Mutating a nanobody against a YcgL domain protein

The nanobody covers a mixed surface on KDG50_06495, a YcgL domain-containing protein from Gammaproteobacteria: a patch of aromatic and aliphatic side chains, bordered by a helix rich in charged and polar ones.

Target sequence: MKCWIYRSRPKPGLYVYLAEPEGFGAMPAELRGYVGSLELAMELELSPGRKLAREDIERVRENLADHGFHIQLPPRDDVHDDPTSPA

Starting nanobody: EVQLVESGGGLVQPGGSLRLSCAASGFTFLLYDMSWVRQAPGKGLEWIGRINIVGTINYNPSLKSLVTISRDNSKNTLYLQMNSLRAEDTATYYCAKHIAMLPDGAPPFAGIDYWGQGTTVTVSS

This is the structural model for those sequences.
Amino acid sequence: MKCWIYRSRPKPGLYVYLAEPEGFGAMPAELRGYVGSLELAMELELSPGRKLAREDIERVRENLADHGFHIQLPPRDDVHDDPTSPA
Amino acid sequence: EVQLVESGGGLVQPGGSLRLSCAASGFTFLLYDMSWVRQAPGKGLEWIGRINIVGTINYNPSLKSLVTISRDNSKNTLYLQMNSLRAEDTATYYCAKHIAMLPDGAPPFAGIDYWGQGTTVTVSS
């Protein structure tokens, strides 16, 4: 499947994957407001076996199929609040 | 610092209703899928359901008729409405944050990174 990857200008490191070019209507209004202005970064074929640098490709493919979009959040280099079990 | 604080638990009669709240802070609530999980005394964890960032809810099929999950992103709050409560619904109810946007078919506990302390519900006459 093909996707369109957009970069958020106000949120560095945040990317939005769309199942359709300029398909921003797939996103909830609150999320669209949060990510702000988006610029096309690339078009990409998500074939089986392709690897993404920071995302699980199968999760991306499933989100695009289910919702028409996928959100890639900025990386976290120092995570001190990562719980391993319920409180 | 991520915090999840459940409230609204207490004693309720069989057949009654109860609404639980989970106040979230320390992260951008609208970006994350959220779950409710419960644990009856002496039992394992039972997943109740997950609400995703688009508002789609996936319920445990055995509980679907008893519960409704909702979220209010403007208040950073997750809700659990429970109706027609029975003695077996006595449990500690936990709010849980998922690490990311999950597909609808993701396993119930996939990607949970934070848990609340829980709120206790006792269903007794």

Every structure and change in binding described here is computed, with nothing measured. Numbering is sequential along each chain, not by an antibody scheme. Each step mutates the incumbent, the best nanobody so far.

Step 1. I53V shortens a CDR2 isoleucine that rests against target F69. The predicted effect is negative. Valine only grazes target P28 and F69, suggesting that the missing methyl group loosens the packing in this setting.

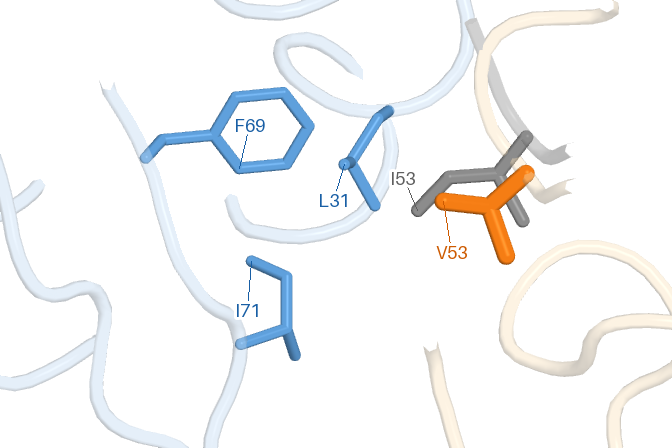
I53V near target L31, F69 and I71, with the old side chain gray, the new one orange and target residues blue. Each close-up shows one of several predicted models, with close polar atoms joined by dashes; the description keeps to bonds found in a majority of the models.

Step 2. N58K/D104S changes a CDR2 residue with no lasting contact and a CDR3 aspartate that hydrogen-bonds to target H67 and, through the backbone, to the similarly charged D66. Predicted binding is essentially unchanged, so the incumbent stays. K58 makes no lasting contact either. S104 trades the H67 bond for another to D66, and binder M101 gains a backbone bond to target R59. Gains and losses may cancel.

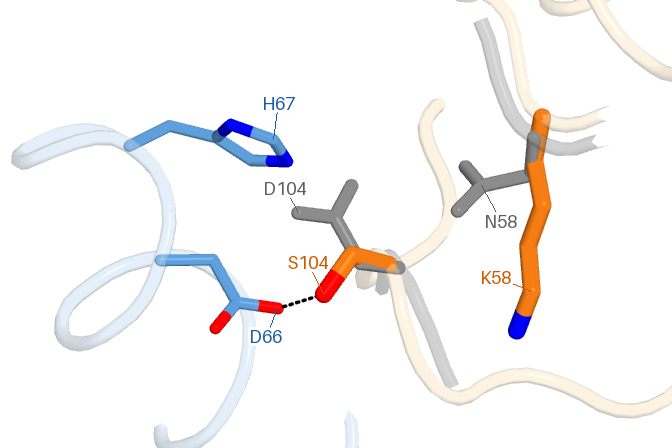
D104S and N58K, with target D66 and H67.

Step 3. Y32G/P103Q replaces a CDR1 tyrosine lying against target L73 and a CDR3 proline against target R59 and E62. The pair is predicted to be harmful. No reliable bound arrangement emerges; losing the aromatic ring is a plausible cause, but the glutamine could also contribute.

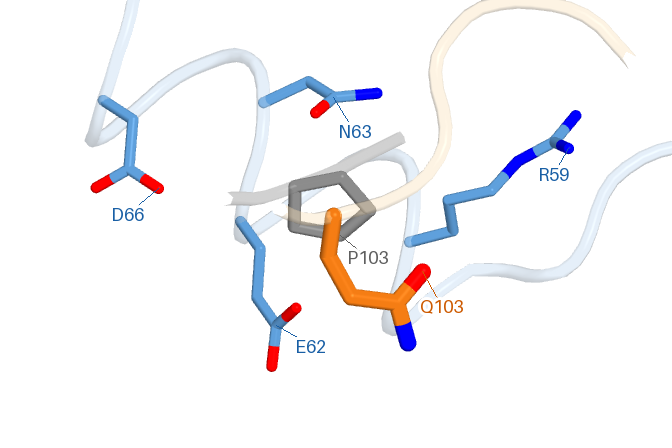
P103Q beside target R59, E62, N63 and D66.

Step 4. A100P/L102G alters CDR3, where A100 brushes target R59 and L102 brushes target N63 and H67. The effect on predicted binding is negative. The nanobody cannot be placed with confidence. Proline restricts a backbone and glycine frees it, so the loop may change shape.

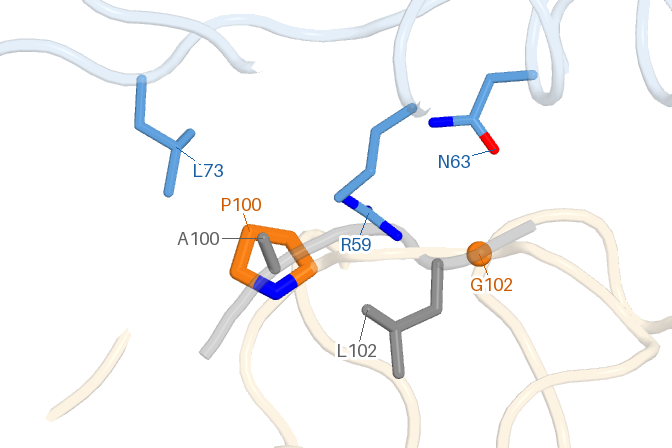
A100P and L102G, with target R59, N63 and L73.

Step 5. T28D/D104F swaps a CDR1 threonine touching target Y34 and the aspartate bonded to target D66 and H67. This is predicted to be harmless but no real gain, and it is not kept. D28 adds a hydrogen bond to Y34, while F104 keeps the backbone bond and lies against H67. Both positions seem fairly tolerant, unless opposite effects cancel.

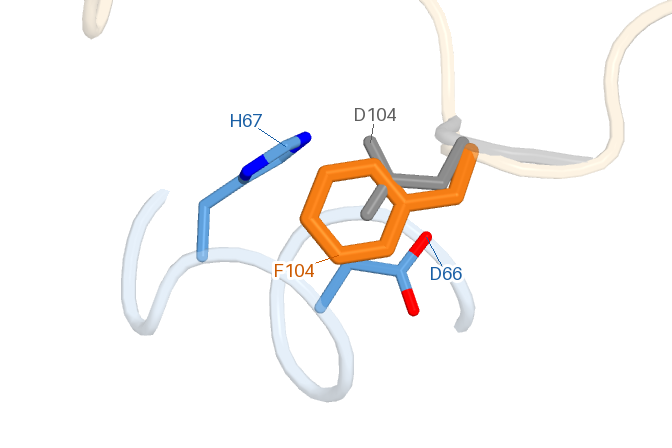
D104F next to target D66 and H67.

Step 6. L31V/I53L reshapes binder L31, which contacts target Y34 and L73, and binder I53, which contacts target F69. The predicted effect is negative. Both new residues keep the same partners, so the contacts alone do not explain the loss.

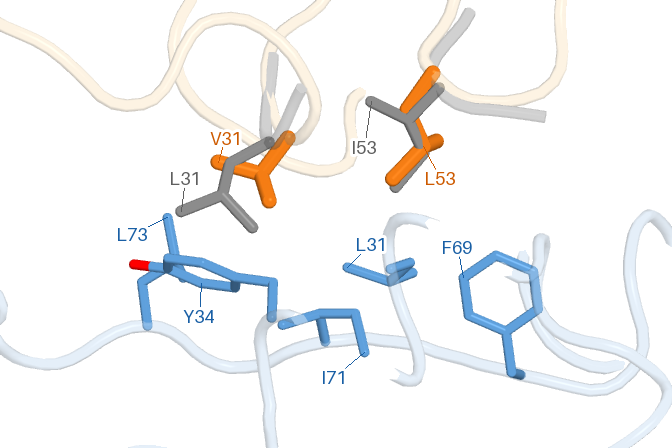
Binder L31V and I53L among target L31, Y34, F69, I71 and L73.

Step 7. V54A trims a CDR2 valine that sits against target P28 and F69. It is predicted to be helpful and enters the incumbent. A54 touches target H67 and F69, binder I53 now reaches target I71, and binder T56 meets H67. The smaller side chain probably lets CDR2 settle more fully onto the surface.

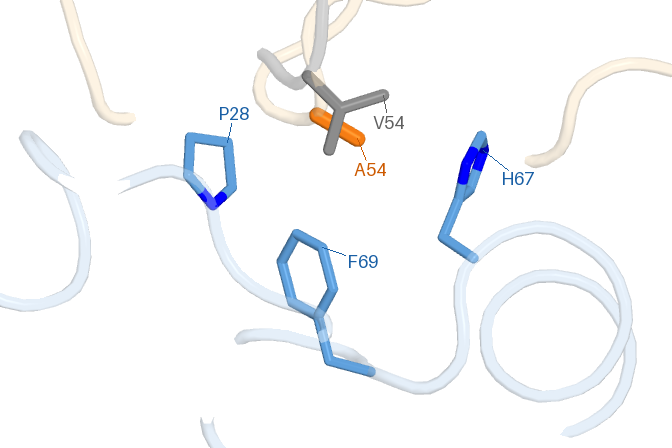
V54A with target P28, H67 and F69.

Step 8. I53P/L102F replaces the isoleucine now on target F69 and I71 and a leucine skimming target R59 and N63. The predicted effect is strongly negative. There is no dependable model of the complex. Proline may distort CDR2, though the bulkier phenylalanine could share the blame.

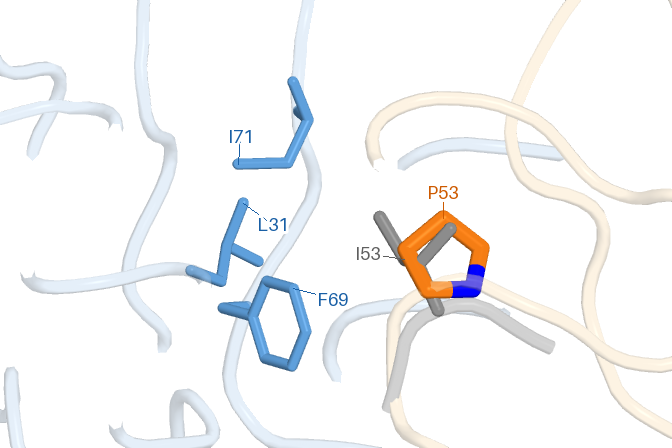
I53P near target L31, F69 and I71.

Step 9. L31T/Y32F changes the CDR1 leucine on target Y34 and L73 and the neighboring tyrosine, also on L73. Together they are predicted to be harmful. The partners stay the same, so the cause is uncertain: a small, polar threonine may cover this hydrophobic patch less well, or the tyrosine hydroxyl may matter.

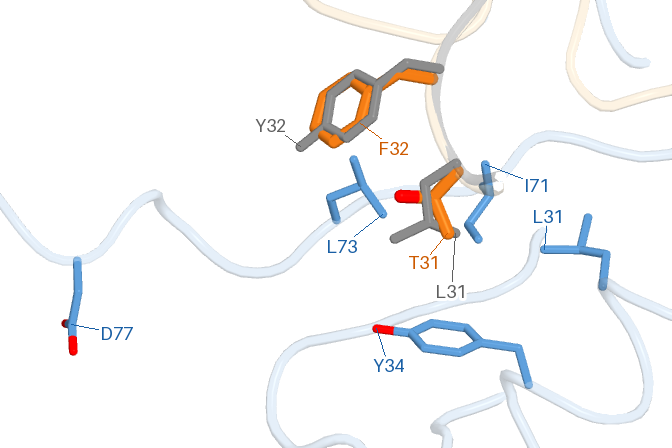
Binder L31T and Y32F facing target L31, Y34, I71, L73 and D77.

Step 10. I53W/Y114S enlarges the residue on target F69 and I71 and shrinks a CDR3 tyrosine with no persistent target contact. This is predicted to be very harmful. The binding mode becomes uncertain. Tryptophan may be too big for the site, and Y114 might support the nanobody's own loop.

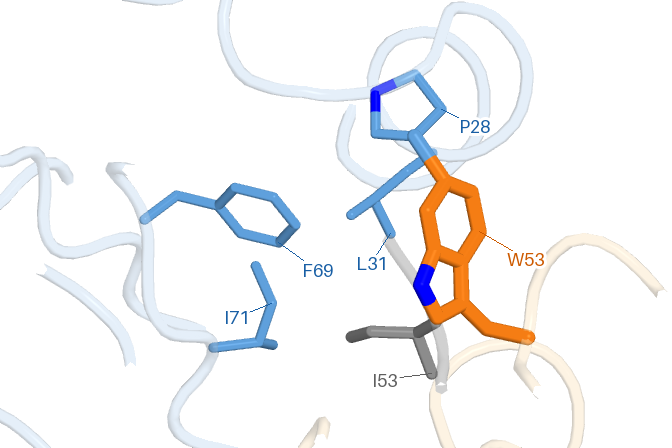
I53W with target P28, L31, F69 and I71.

Step 11. Y32G/M101G removes the ring on target L73 and a CDR3 methionine nestled among target N63, H67, F69 and H70, with a backbone bond to N63. The predicted effect is large and negative. No trustworthy complex results, probably because so much nonpolar packing disappears, though the mutations' shares cannot be separated.

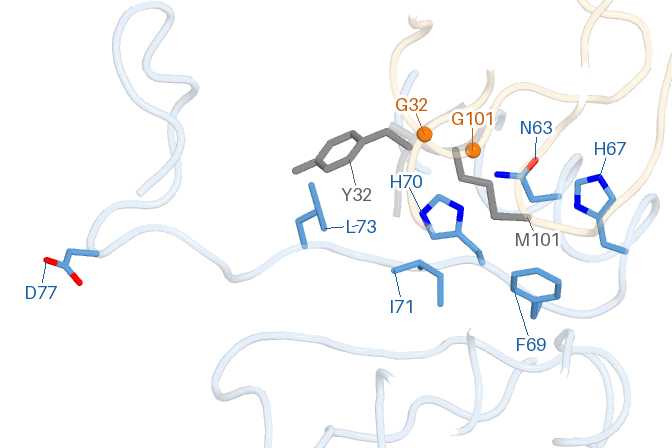
M101G and Y32G, with target residues including N63, H67, F69, H70 and L73.

Step 12. A100G/P103G replaces the alanine brushing target R59 and the proline against target R59 and E62. The predicted effect is positive, and both are carried forward. The glycines touch the target only lightly, but binder D104 moves its backbone bond from target D66 to E62, binder G105 also bonds to E62, and binder L31 reaches target L14. Added flexibility likely lets CDR3 lie differently along the helix.

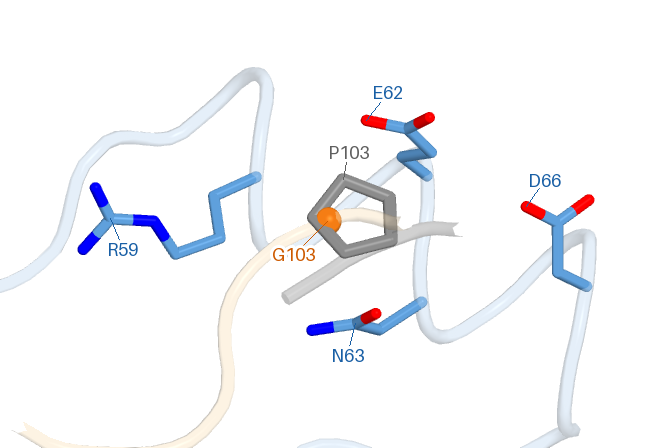
P103G beside target R59, E62, N63 and D66.

Step 13. L102S/G105A changes the leucine that now leans on target R59 and the glycine bonded through the backbone to target E62. The combination is predicted to be severely harmful. A105 keeps that bond, but S102 hardly reaches target R59 and N63, and binder L31 loses target L14. Lost packing against arginine is a likely cause, although alanine may also strain the loop.

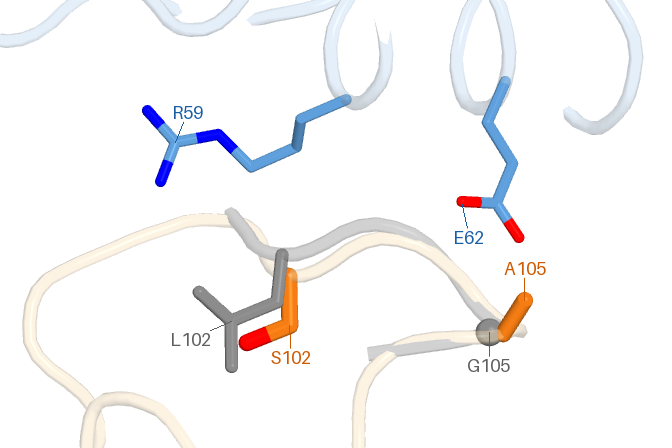
L102S and G105A with target R59 and E62.

Step 14. L102N/D104Y replaces the same leucine on target R59 and the aspartate bonded to target E62 and H67. The predicted effect is sharply negative. N102 merely grazes target N63, Y104 lies against target D66 without the old bonds, and binder L31 again loses target L14. Either mutation could loosen the loop's hold on the helix.

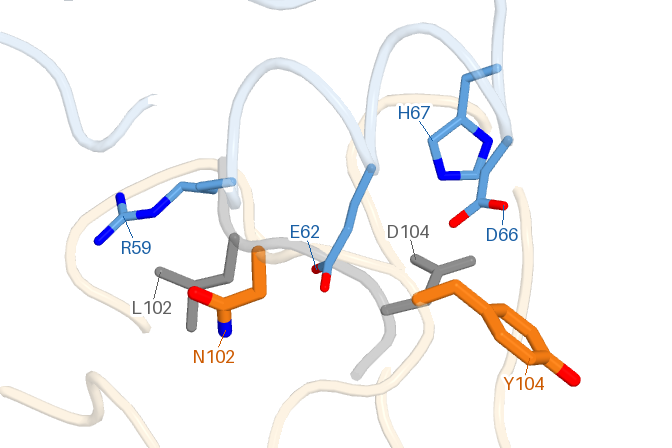
D104Y and L102N with target R59, E62, D66 and H67.

Step 15. I53V/A106E shortens the isoleucine on target F69 and I71 and puts a charge on a CDR3 position with no lasting contact. The pair is predicted to be helpful, giving a new incumbent. E106 forms a salt bridge with target R59, binder L102 gains a backbone bond to target N63, and V53 retains only F69. Since I53V alone was unfavorable in step 1, the salt bridge is a plausible explanation, but the background has changed and A106E is never tested alone.

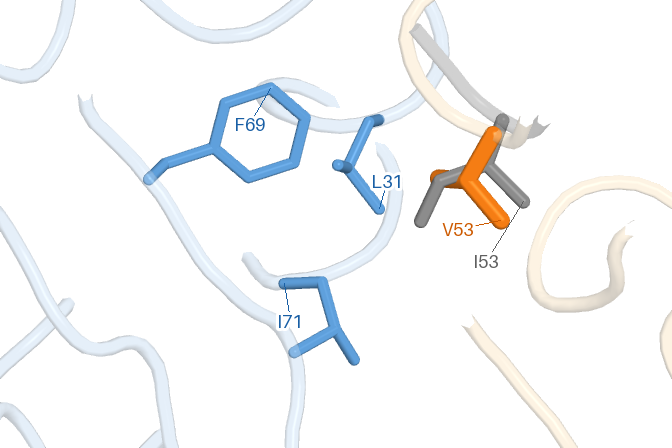
I53V near target L31, F69 and I71.

Step 16. L102G removes the side chain of a residue that rests on target R59 and has a backbone bond to target N63. The predicted effect is negative. That bond survives, but the R59 packing goes, as does the bond from binder D104 to target H67. Leucine probably both covers the arginine's nonpolar stem and steadies the loop.

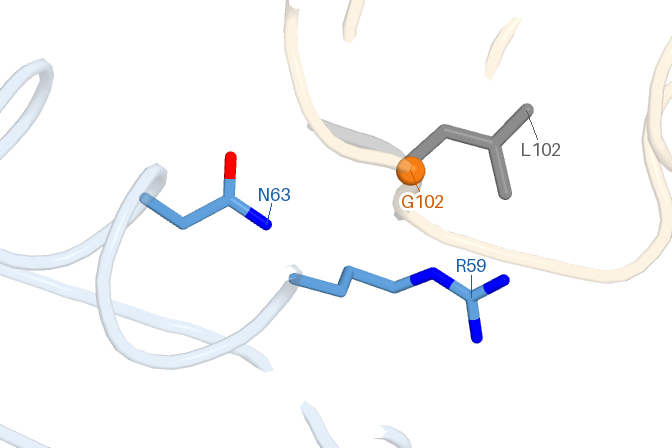
L102G with target R59 and N63.

The best design overall comes from step 15 and carries I53V/V54A/A100G/P103G/A106E. Its predicted binding is far better than the starting nanobody's, and its interface is modelled with confidence.

Final nanobody: EVQLVESGGGLVQPGGSLRLSCAASGFTFLLYDMSWVRQAPGKGLEWIGRINVAGTINYNPSLKSLVTISRDNSKNTLYLQMNSLRAEDTATYYCAKHIGMLGDGEPPFAGIDYWGQGTTVTVSS

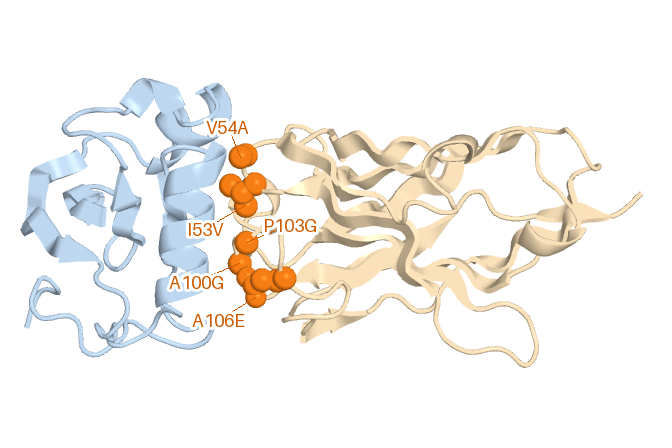
The final complex, with the target pale blue, the binder pale orange and side chains that differ from the start as orange spheres.

On the target's hydrophobic patch, the predictions favor nonpolar side chains of fitting size. In CDR1, binder T28, L30, L31 and Y32 together cover target L31, Y34 and L73, while framework N73 hydrogen-bonds to target E30. In CDR2, they favor a small alanine at 54 and a beta-branched residue at 53 against target F69: isoleucine, or valine in the final combination. Binder M101 adds a long nonpolar side chain among target N63, H67, F69, H70 and I71.

Along the polar helix, the predictions favor a CDR3 with glycines at 100 and 103, backbone bonds to target E62 and N63, and both leucine at 102 and glutamate at 106 facing target R59. They argue against glycine at 102 and, on the evidence of paired mutations only, against small polar residues there, smaller residues at binder 31, glycine at 32 or 101, and leucine, proline or tryptophan at 53.